Biochemist: The target is the PH domain of human pleckstrin homology domain-containing family M member 2.

Target sequence: TITKEGMLHYKAGTSYLGKEHWKTCFVVLSNGILYQYPDRTDVIPLLSVNMGGEQCGGCRRANTTDRPHAFQVILSDRPCLELSAESEAEMAEWMQHLCQAVS

Starting nanobody, numbered sequentially along the chain: DVQLVESGGGLVQPGGSLRLSCAASGFTSSNDVMGWFRQAPGKEREFIGAILLLINATYYADSEQGRFTISRDNSKNTLYLQMNSLRPEDTAVYYCAKASGGFYIEDFLKYAKYWGQGTLVTVSS

This is the structural model for those sequences.
């Protein structure tokens, strides 16, 4: 059962002078598992995270990014997954569902 | 605690097939990623493919031409690499690896914490 899905941007890297590179992706939260795909039609994800598993430390808002409405999925022993929504409302909805899946 | 043991390597003629096995012992989480790498003499370790255990999704390096297939037997905690249409350039030591999930697959080498000792595959007439 899908809890939420939609297109987001993710931070793919940072360039020489500190400029962030953001790419589109399709994100699905289903049965507590977050899936990130390159595109809506892809069937093999770029990554998956069990939000209730030991590798996930929750989510939080990110305030100092090149893109607005940014938030992070906190991961143990590796960089956060950094995402950006198209609106504040969409970001809040994503964070609400992700935070609920952590518990 | 976690150990990976590869087997099934050997001498095979060009055009032949081999199936490699990677027996995993110790704790395995559904959030783990397992996969195969190889290293030919004088070359860097090359990613072949991986399986995301959480959803049983397989991923292969862009350079693979559909000759190799990754599968697993969850009941036996064993990962397989089926290699078909083997060529002399496939000669290498093949390694099984495991990492905790939550990373992009292109970074698997960076986050792989557990490695097997390798099994040698030689393709020669």
């Amino acid at each position: 059962t899908i809890t939420k899905e939609g297109m987001l941007h993710y931070k793919a890297g940072t360039s020489y002078l500190g400029k962030e590179h953001w790419k589109t992706c399709f994100v699905v939260l289903s049965n507590g598992i977050l899936y990130q795909y390159p595109d809506r039609t892809d069937v093999i994800p770029l990554l998956s995270v069990n939000m209730g598993g030991e590798q996930c430390g929750g989510c939080r808002r990110a305030n100092t990014t090149d893109r607005p409405h940014a938030f992070q999925v906190i991961l143990s022993d590796r960089p956060c997954l950094e995402l950006s929504a198209e609106s504040e409302a969409e970001m809040a909805e994503w964070m609400q569902h992700l935070c609920q899946a952590v518990s | 605690d976690v150990q990976l043991v590869e087997s099934g390597g050997g001498l095979v003629q060009p055009g032949g097939s081999l199936r490699l096995s990677c027996a995993a012992s110790g704790f395995t989480s559904s959030n783990d990623v397992m996969g195969w790498f190889r290293q030919a003499p004088g070359k860097e370790r090359e990613f072949i493919g991986a399986i995301l255990l959480l959803i049983n999704a397989t991923y292969y390096a862009d350079s693979e031409q559909g000759r190799f297939t990754i599968s697993r037997d969850n009941s036996k905690n064993t990962l397989y690499l089926q290699m078909n249409s083997l060529r002399p350039e496939d000669t290498a030591v093949y390694y099984c690896a495991k990492a905790s999930g939550g990373f992009y697959i292109e970074d698997f080498l960076k986050y792989a914490k557990y490695w097997g000792q390798g099994t040698l595959v030689t393709v020669s007439s």

Every structure and outcome here reflects a computational prediction rather than a laboratory measurement.

The first trial is F103M in the binder's CDR3. Would you rate it positive, negative or null for affinity?

Structural biologist: F103's contacts are unknown, since the starting design has no reliable placement. The prediction is strongly positive, and this becomes the template. The binder now settles into position, with M103 grazing target L46, L47 and R78. Such light contacts explain little, though flexible methionine may fit where a rigid ring cannot.

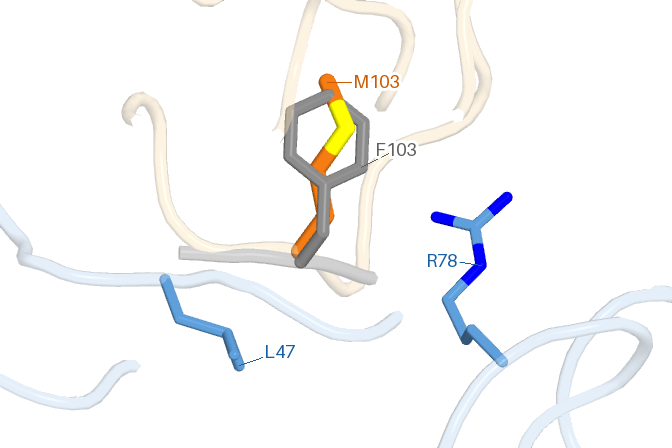
F103M near target L47 and R78, with the old side chain gray, the new one orange and target residues blue. Only one of the repeated predictions is pictured each time, with dashes for its possible hydrogen bonds; the discussion ignores those that don't recur across predictions.

Biochemist: Binder Y59, in CDR2, rests on target I44 and hydrogen-bonds to the backbone of P45. Can you tell me how binding shifts, if at all, with Y59F?

Structural biologist: It shifts sharply downward in the prediction. F59 still meets target I44 but lacks the hydroxyl for the hydrogen bond, which probably helps anchor CDR2. A salt bridge between binder K113 and target D77 also disappears.

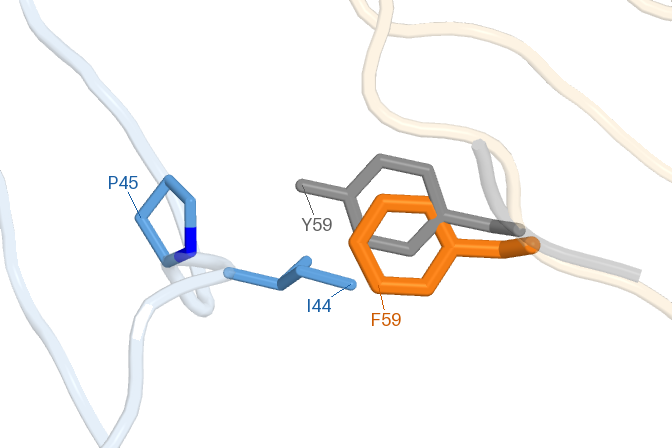
Y59F beside target I44 and P45.

Biochemist: Binder L54 lies against target I33 and Y35. Binder Y104 contacts target Y10, Q36, L46 and L47, hydrogen-bonding to Q36. Briefly, how does L54F/Y104R change binding?

Structural biologist: It severely erodes predicted binding, and the binder cannot be placed reliably. Putting charged arginine on a largely nonpolar patch is a plausible cause, but the bulkier F54 could also contribute.

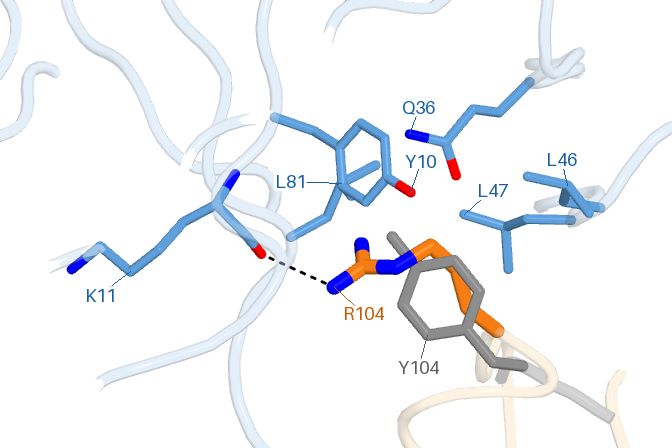
Y104R among target Y10, K11, Q36, L46, L47 and L81.

Biochemist: In CDR3, binder S100 hydrogen-bonds through its backbone to target R78. Is S100R positive, negative or null for affinity?

Structural biologist: Negative, the prediction says. R100 keeps that bond and reaches target Q55, but binder K113 loses its salt bridge to target D77. Extra positive charge near target R78 may be unwelcome.

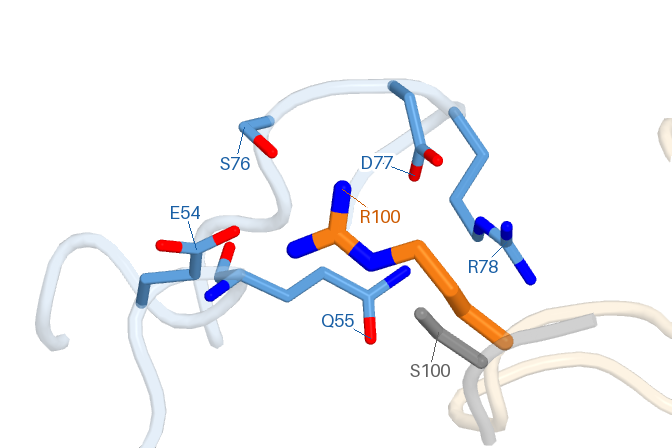
S100R with target E54, Q55, S76, D77 and R78.

Biochemist: Binder M103 only brushes target L46, L47 and R78. Does binding shift with M103I?

Structural biologist: Predicted binding falls steeply, leaving no dependable pose. With both isoleucine and phenylalanine trailing methionine, hydrophobicity alone seems insufficient. The site may need a slender, unbranched chain.

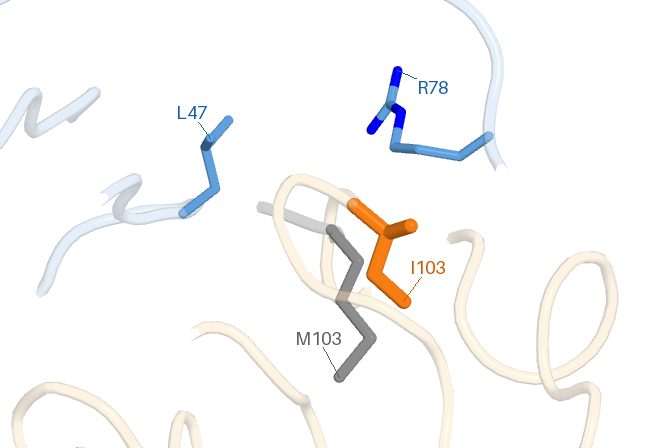
M103I near target L47 and R78.

Biochemist: Binder A57, in CDR2, makes glancing contact with target I44 and P45. What does A57V do to binding?

Structural biologist: It erodes modelled binding badly. V57 sits more fully against both residues, yet the bridge from binder K113 to target D77 is lost. The added bulk may nudge the binder out of alignment, so closer local packing need not improve the whole interface.

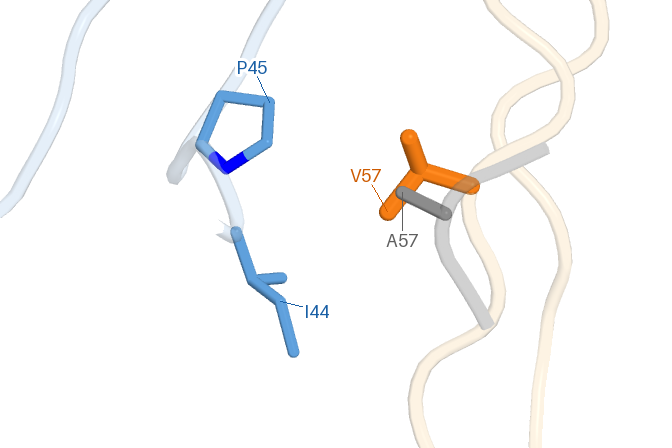
A57V beside target I44 and P45.

Biochemist: Binder Y111, in CDR3, leans on target R78. How would you rate Y111Q for affinity?

Structural biologist: Strongly negative, as computed, with no trustworthy placement. An aromatic ring offers a broad face to arginine's flat, charged group, and glutamine probably cannot replace that support. The template still carries only F103M.

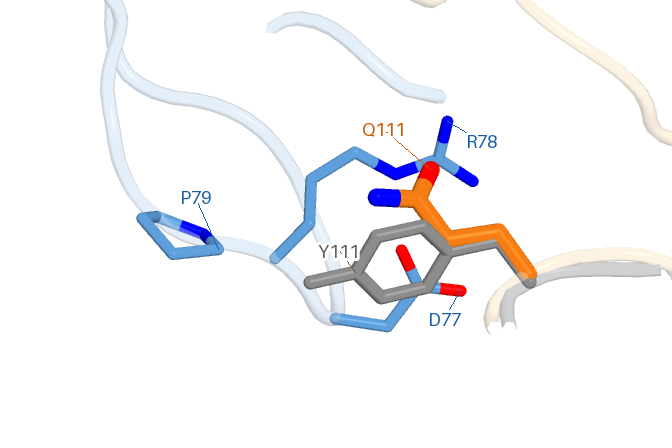
Y111Q laid onto the earlier design's pose, with target D77, R78 and P79.

Biochemist: Binder L52, in CDR2, skims target P45 and S48, while L109 in CDR3 has no consistent target contact. Which way, if either, does L52D/L109E move binding?

Structural biologist: Upward in the prediction, and both mutations join the template. D52 hydrogen-bonds to target S48, while E109 still has no steady partner. Binder L54 gains contact with target N50, and binder I55 with target S48, although binder N31 loses its bond to that serine. Trading a marginal nonpolar contact for a hydrogen bond may seat CDR2 better, but neither mutation is tested alone.

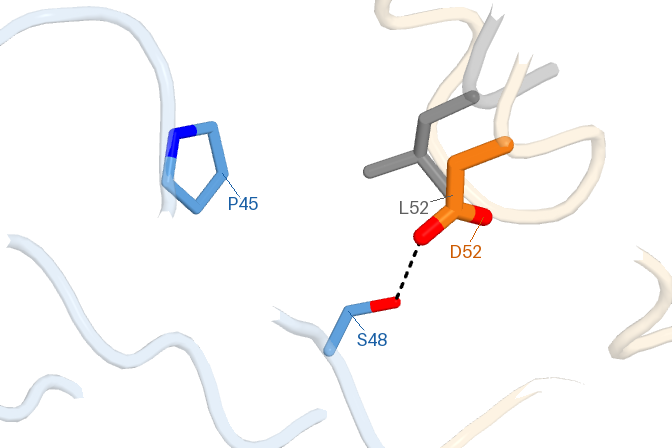
L52D beside target P45 and S48.

Biochemist: Binder S100 still has its backbone bond to target R78. How does S100Y change binding?

Structural biologist: It leaves predicted binding about as is, so the template keeps serine. Y100 preserves the bond and adds contact with target Q55, apparently too little to matter.

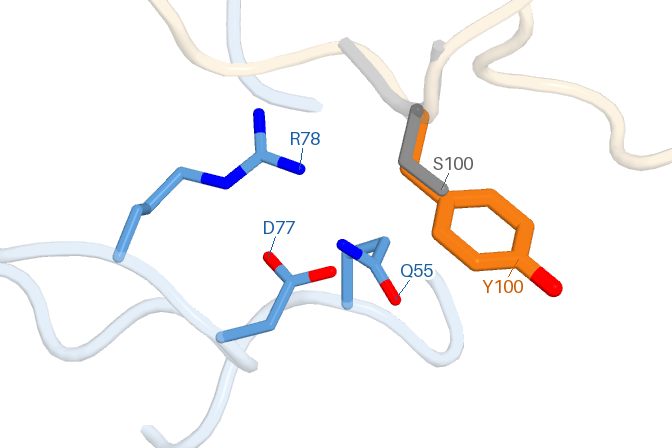
S100Y with target Q55, D77 and R78.

Biochemist: Binder G102, in CDR3, shares a backbone-to-backbone hydrogen bond with target S48. Is G102Y positive, negative or null?

Structural biologist: Negative for expected affinity. Y102 contacts target V49, N50, Q55 and L75, and hydrogen-bonds to N50's backbone and, through its own backbone, to R78. Binder N31 and L54 gain contacts too, but binder G101 loses its backbone bond to target R78. Glycine may permit a loop shape worth more than those additions.

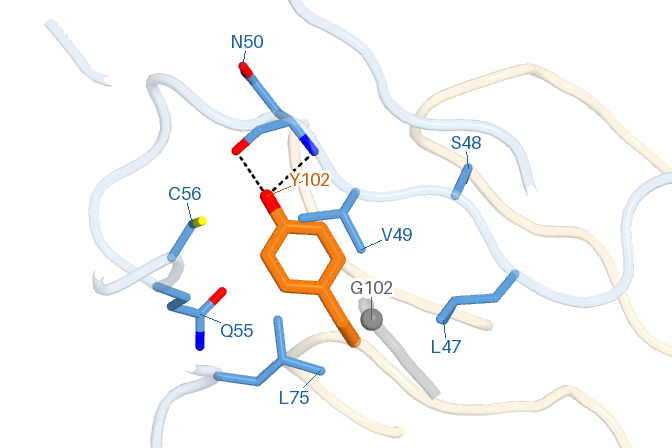
G102Y among target L47, S48, V49, N50, Q55 and L75.

Biochemist: Returning to binder S100 and its backbone bond to target R78, how does binding shift, if at all, with S100W?

Structural biologist: It is predicted to shift upward, and W100 enters the template. It keeps the bond and spreads across target Q55, L75, S76 and R78. In CDR1, binder S30 and N31 gain hydrogen bonds to target N50, while the backbone bonds from binder G101 to target R78 and binder G102 to target S48 are lost. The broad indole probably covers a surface that serine, arginine and tyrosine cannot span.

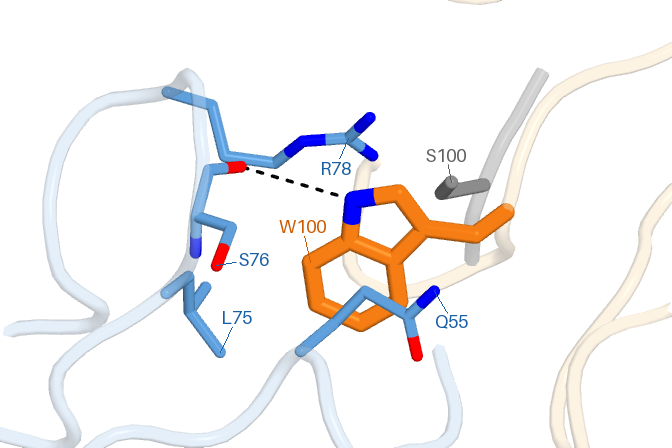
S100W with target Q55, L75, S76 and R78.

Biochemist: The backbone of binder G102 now bonds to target R78. What is the effect of G102F?

Structural biologist: It greatly weakens computed binding. F102 lies against target V49, N50, Q55 and L75, but the backbone bond goes, and binder S30 and N31 lose their hold on target N50. The ring seems to compete with CDR1 for space.

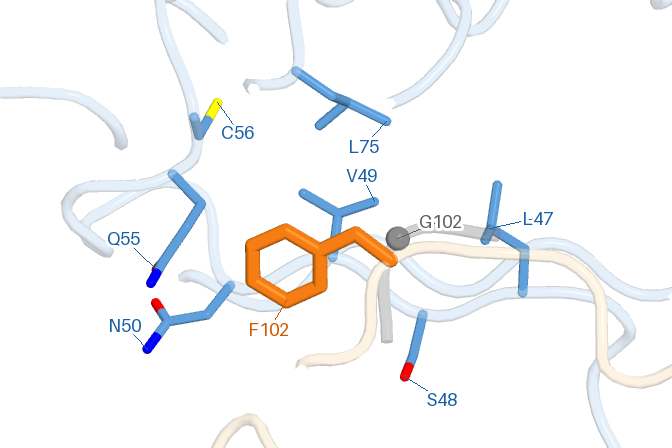
G102F among target L47, S48, V49, N50, Q55 and L75.

Biochemist: Binder Y104 still covers target Y10, Q36, L46 and L47, with its bond to Q36, and binder Y111 rests on target R78. How do you rate Y104R/Y111T?

Structural biologist: Strongly negative for predicted affinity, and no convincing pose remains. The two effects cannot be separated, but earlier replacements involving either tyrosine also fare poorly, suggesting that these rings support CDR3 on the target.

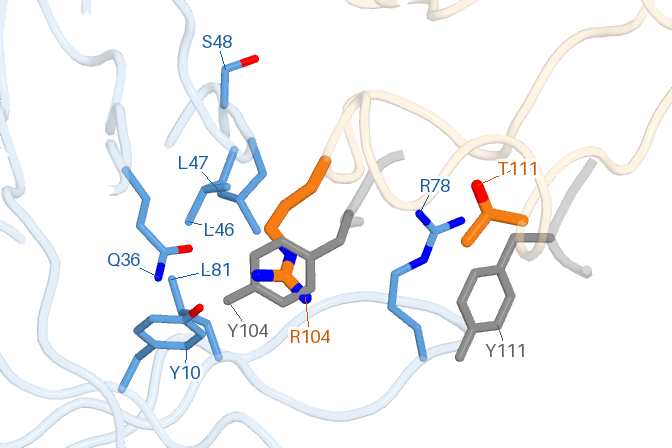
Y104R/Y111T laid onto the earlier design's pose, with target Y10, Q36, L46, L47 and R78.

Biochemist: In CDR2, binder L54 touches target I33 and N50, and binder I55 touches target Y35, P45 and S48. Does L54V/I55V shift binding?

Structural biologist: It shifts far downward, as modelled. V54 retains only target I33, and V55 only target Y35 and P45. Valine is still hydrophobic but one carbon smaller, so lost reach is the likely problem, at either position or both.

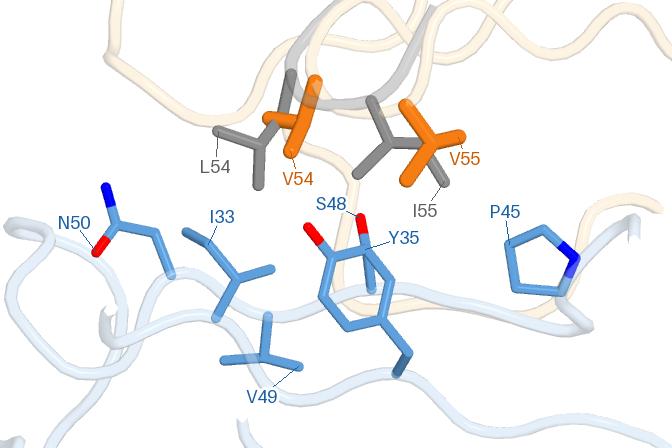
L54V/I55V with target I33, Y35, P45, S48, V49 and N50.

Biochemist: Binder N31 nestles against target N50 and bonds to its backbone, while binder Y111 meets target R78. How does N31L/Y111R change binding?

Structural biologist: It erodes expected binding heavily, and the placement becomes uncertain. Leucine's side chain cannot hydrogen-bond, and arginine would put a positive charge beside target R78. Either could be responsible.

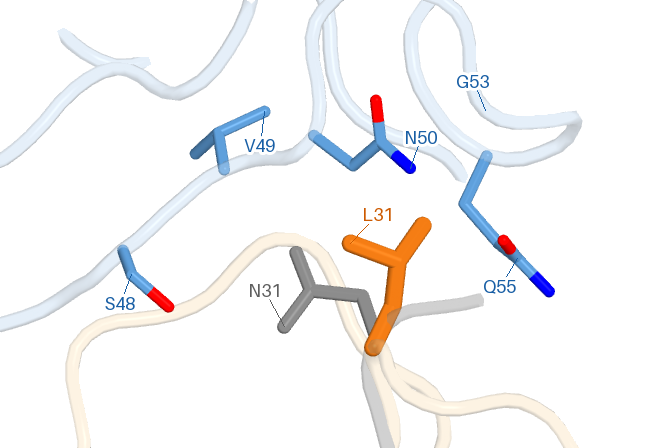
N31L laid onto the earlier design's pose, with target S48, V49, N50, G53 and Q55.

Biochemist: With W100 in the template and binder G102 bonding through its backbone to target R78, is G102Y positive, negative or null?

Structural biologist: Strongly negative in the prediction. Y102 contacts target V49, Q55 and L75 and bonds to N50's backbone, but the R78 bond is lost, and binder S30 and N31 let go of target N50. As with phenylalanine, the ring probably displaces CDR1. The earlier template lacks those CDR1 bonds, which may explain its smaller penalty.

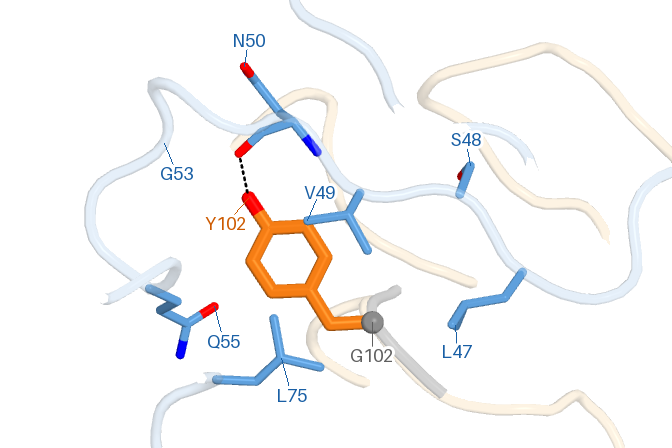
G102Y among target L47, S48, V49, N50, G53, Q55 and L75.

Biochemist: Which design comes out best overall?

Structural biologist: The one carrying L52D/S100W/F103M/L109E. It has a confidently modelled interface and is predicted to bind far better than the start.

Final sequence: DVQLVESGGGLVQPGGSLRLSCAASGFTSSNDVMGWFRQAPGKEREFIGAIDLLINATYYADSEQGRFTISRDNSKNTLYLQMNSLRPEDTAVYYCAKAWGGMYIEDFEKYAKYWGQGTLVTVSS

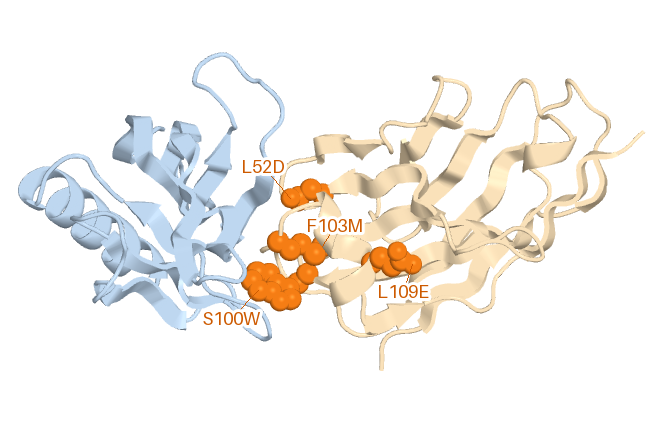
The whole final complex, with the target pale blue, the binder pale orange and side chains that differ from the start as orange spheres.

Biochemist: What does this target want from a binder?

Structural biologist: The predictions favor surrounding target R78 with aromatic rings at binder positions 100 and 111 and a flexible methionine at 103. Tryptophan does best of the residues tried at 100. Binder Y104 suits the patch formed by target Y10, Q36, L46 and L47, supplying both a ring and a hydrogen bond.

In CDR2, they favor the reach of L54 and I55 over target I33 and Y35, a small residue at 57, and the Y59 hydroxyl for the backbone of target P45. Small polar side chains complete the interface: binder S30 and N31 bond to target N50, and binder D52, tested only alongside E109, bonds to target S48.

They argue against aromatic rings in place of binder G102, isoleucine or phenylalanine at 103, arginine at 100, shortening 54 and 55 together, and giving up the interface tyrosines. Added contacts tend not to pay here when they come at the cost of the target N50 bonds or of glycine's freedom in CDR3.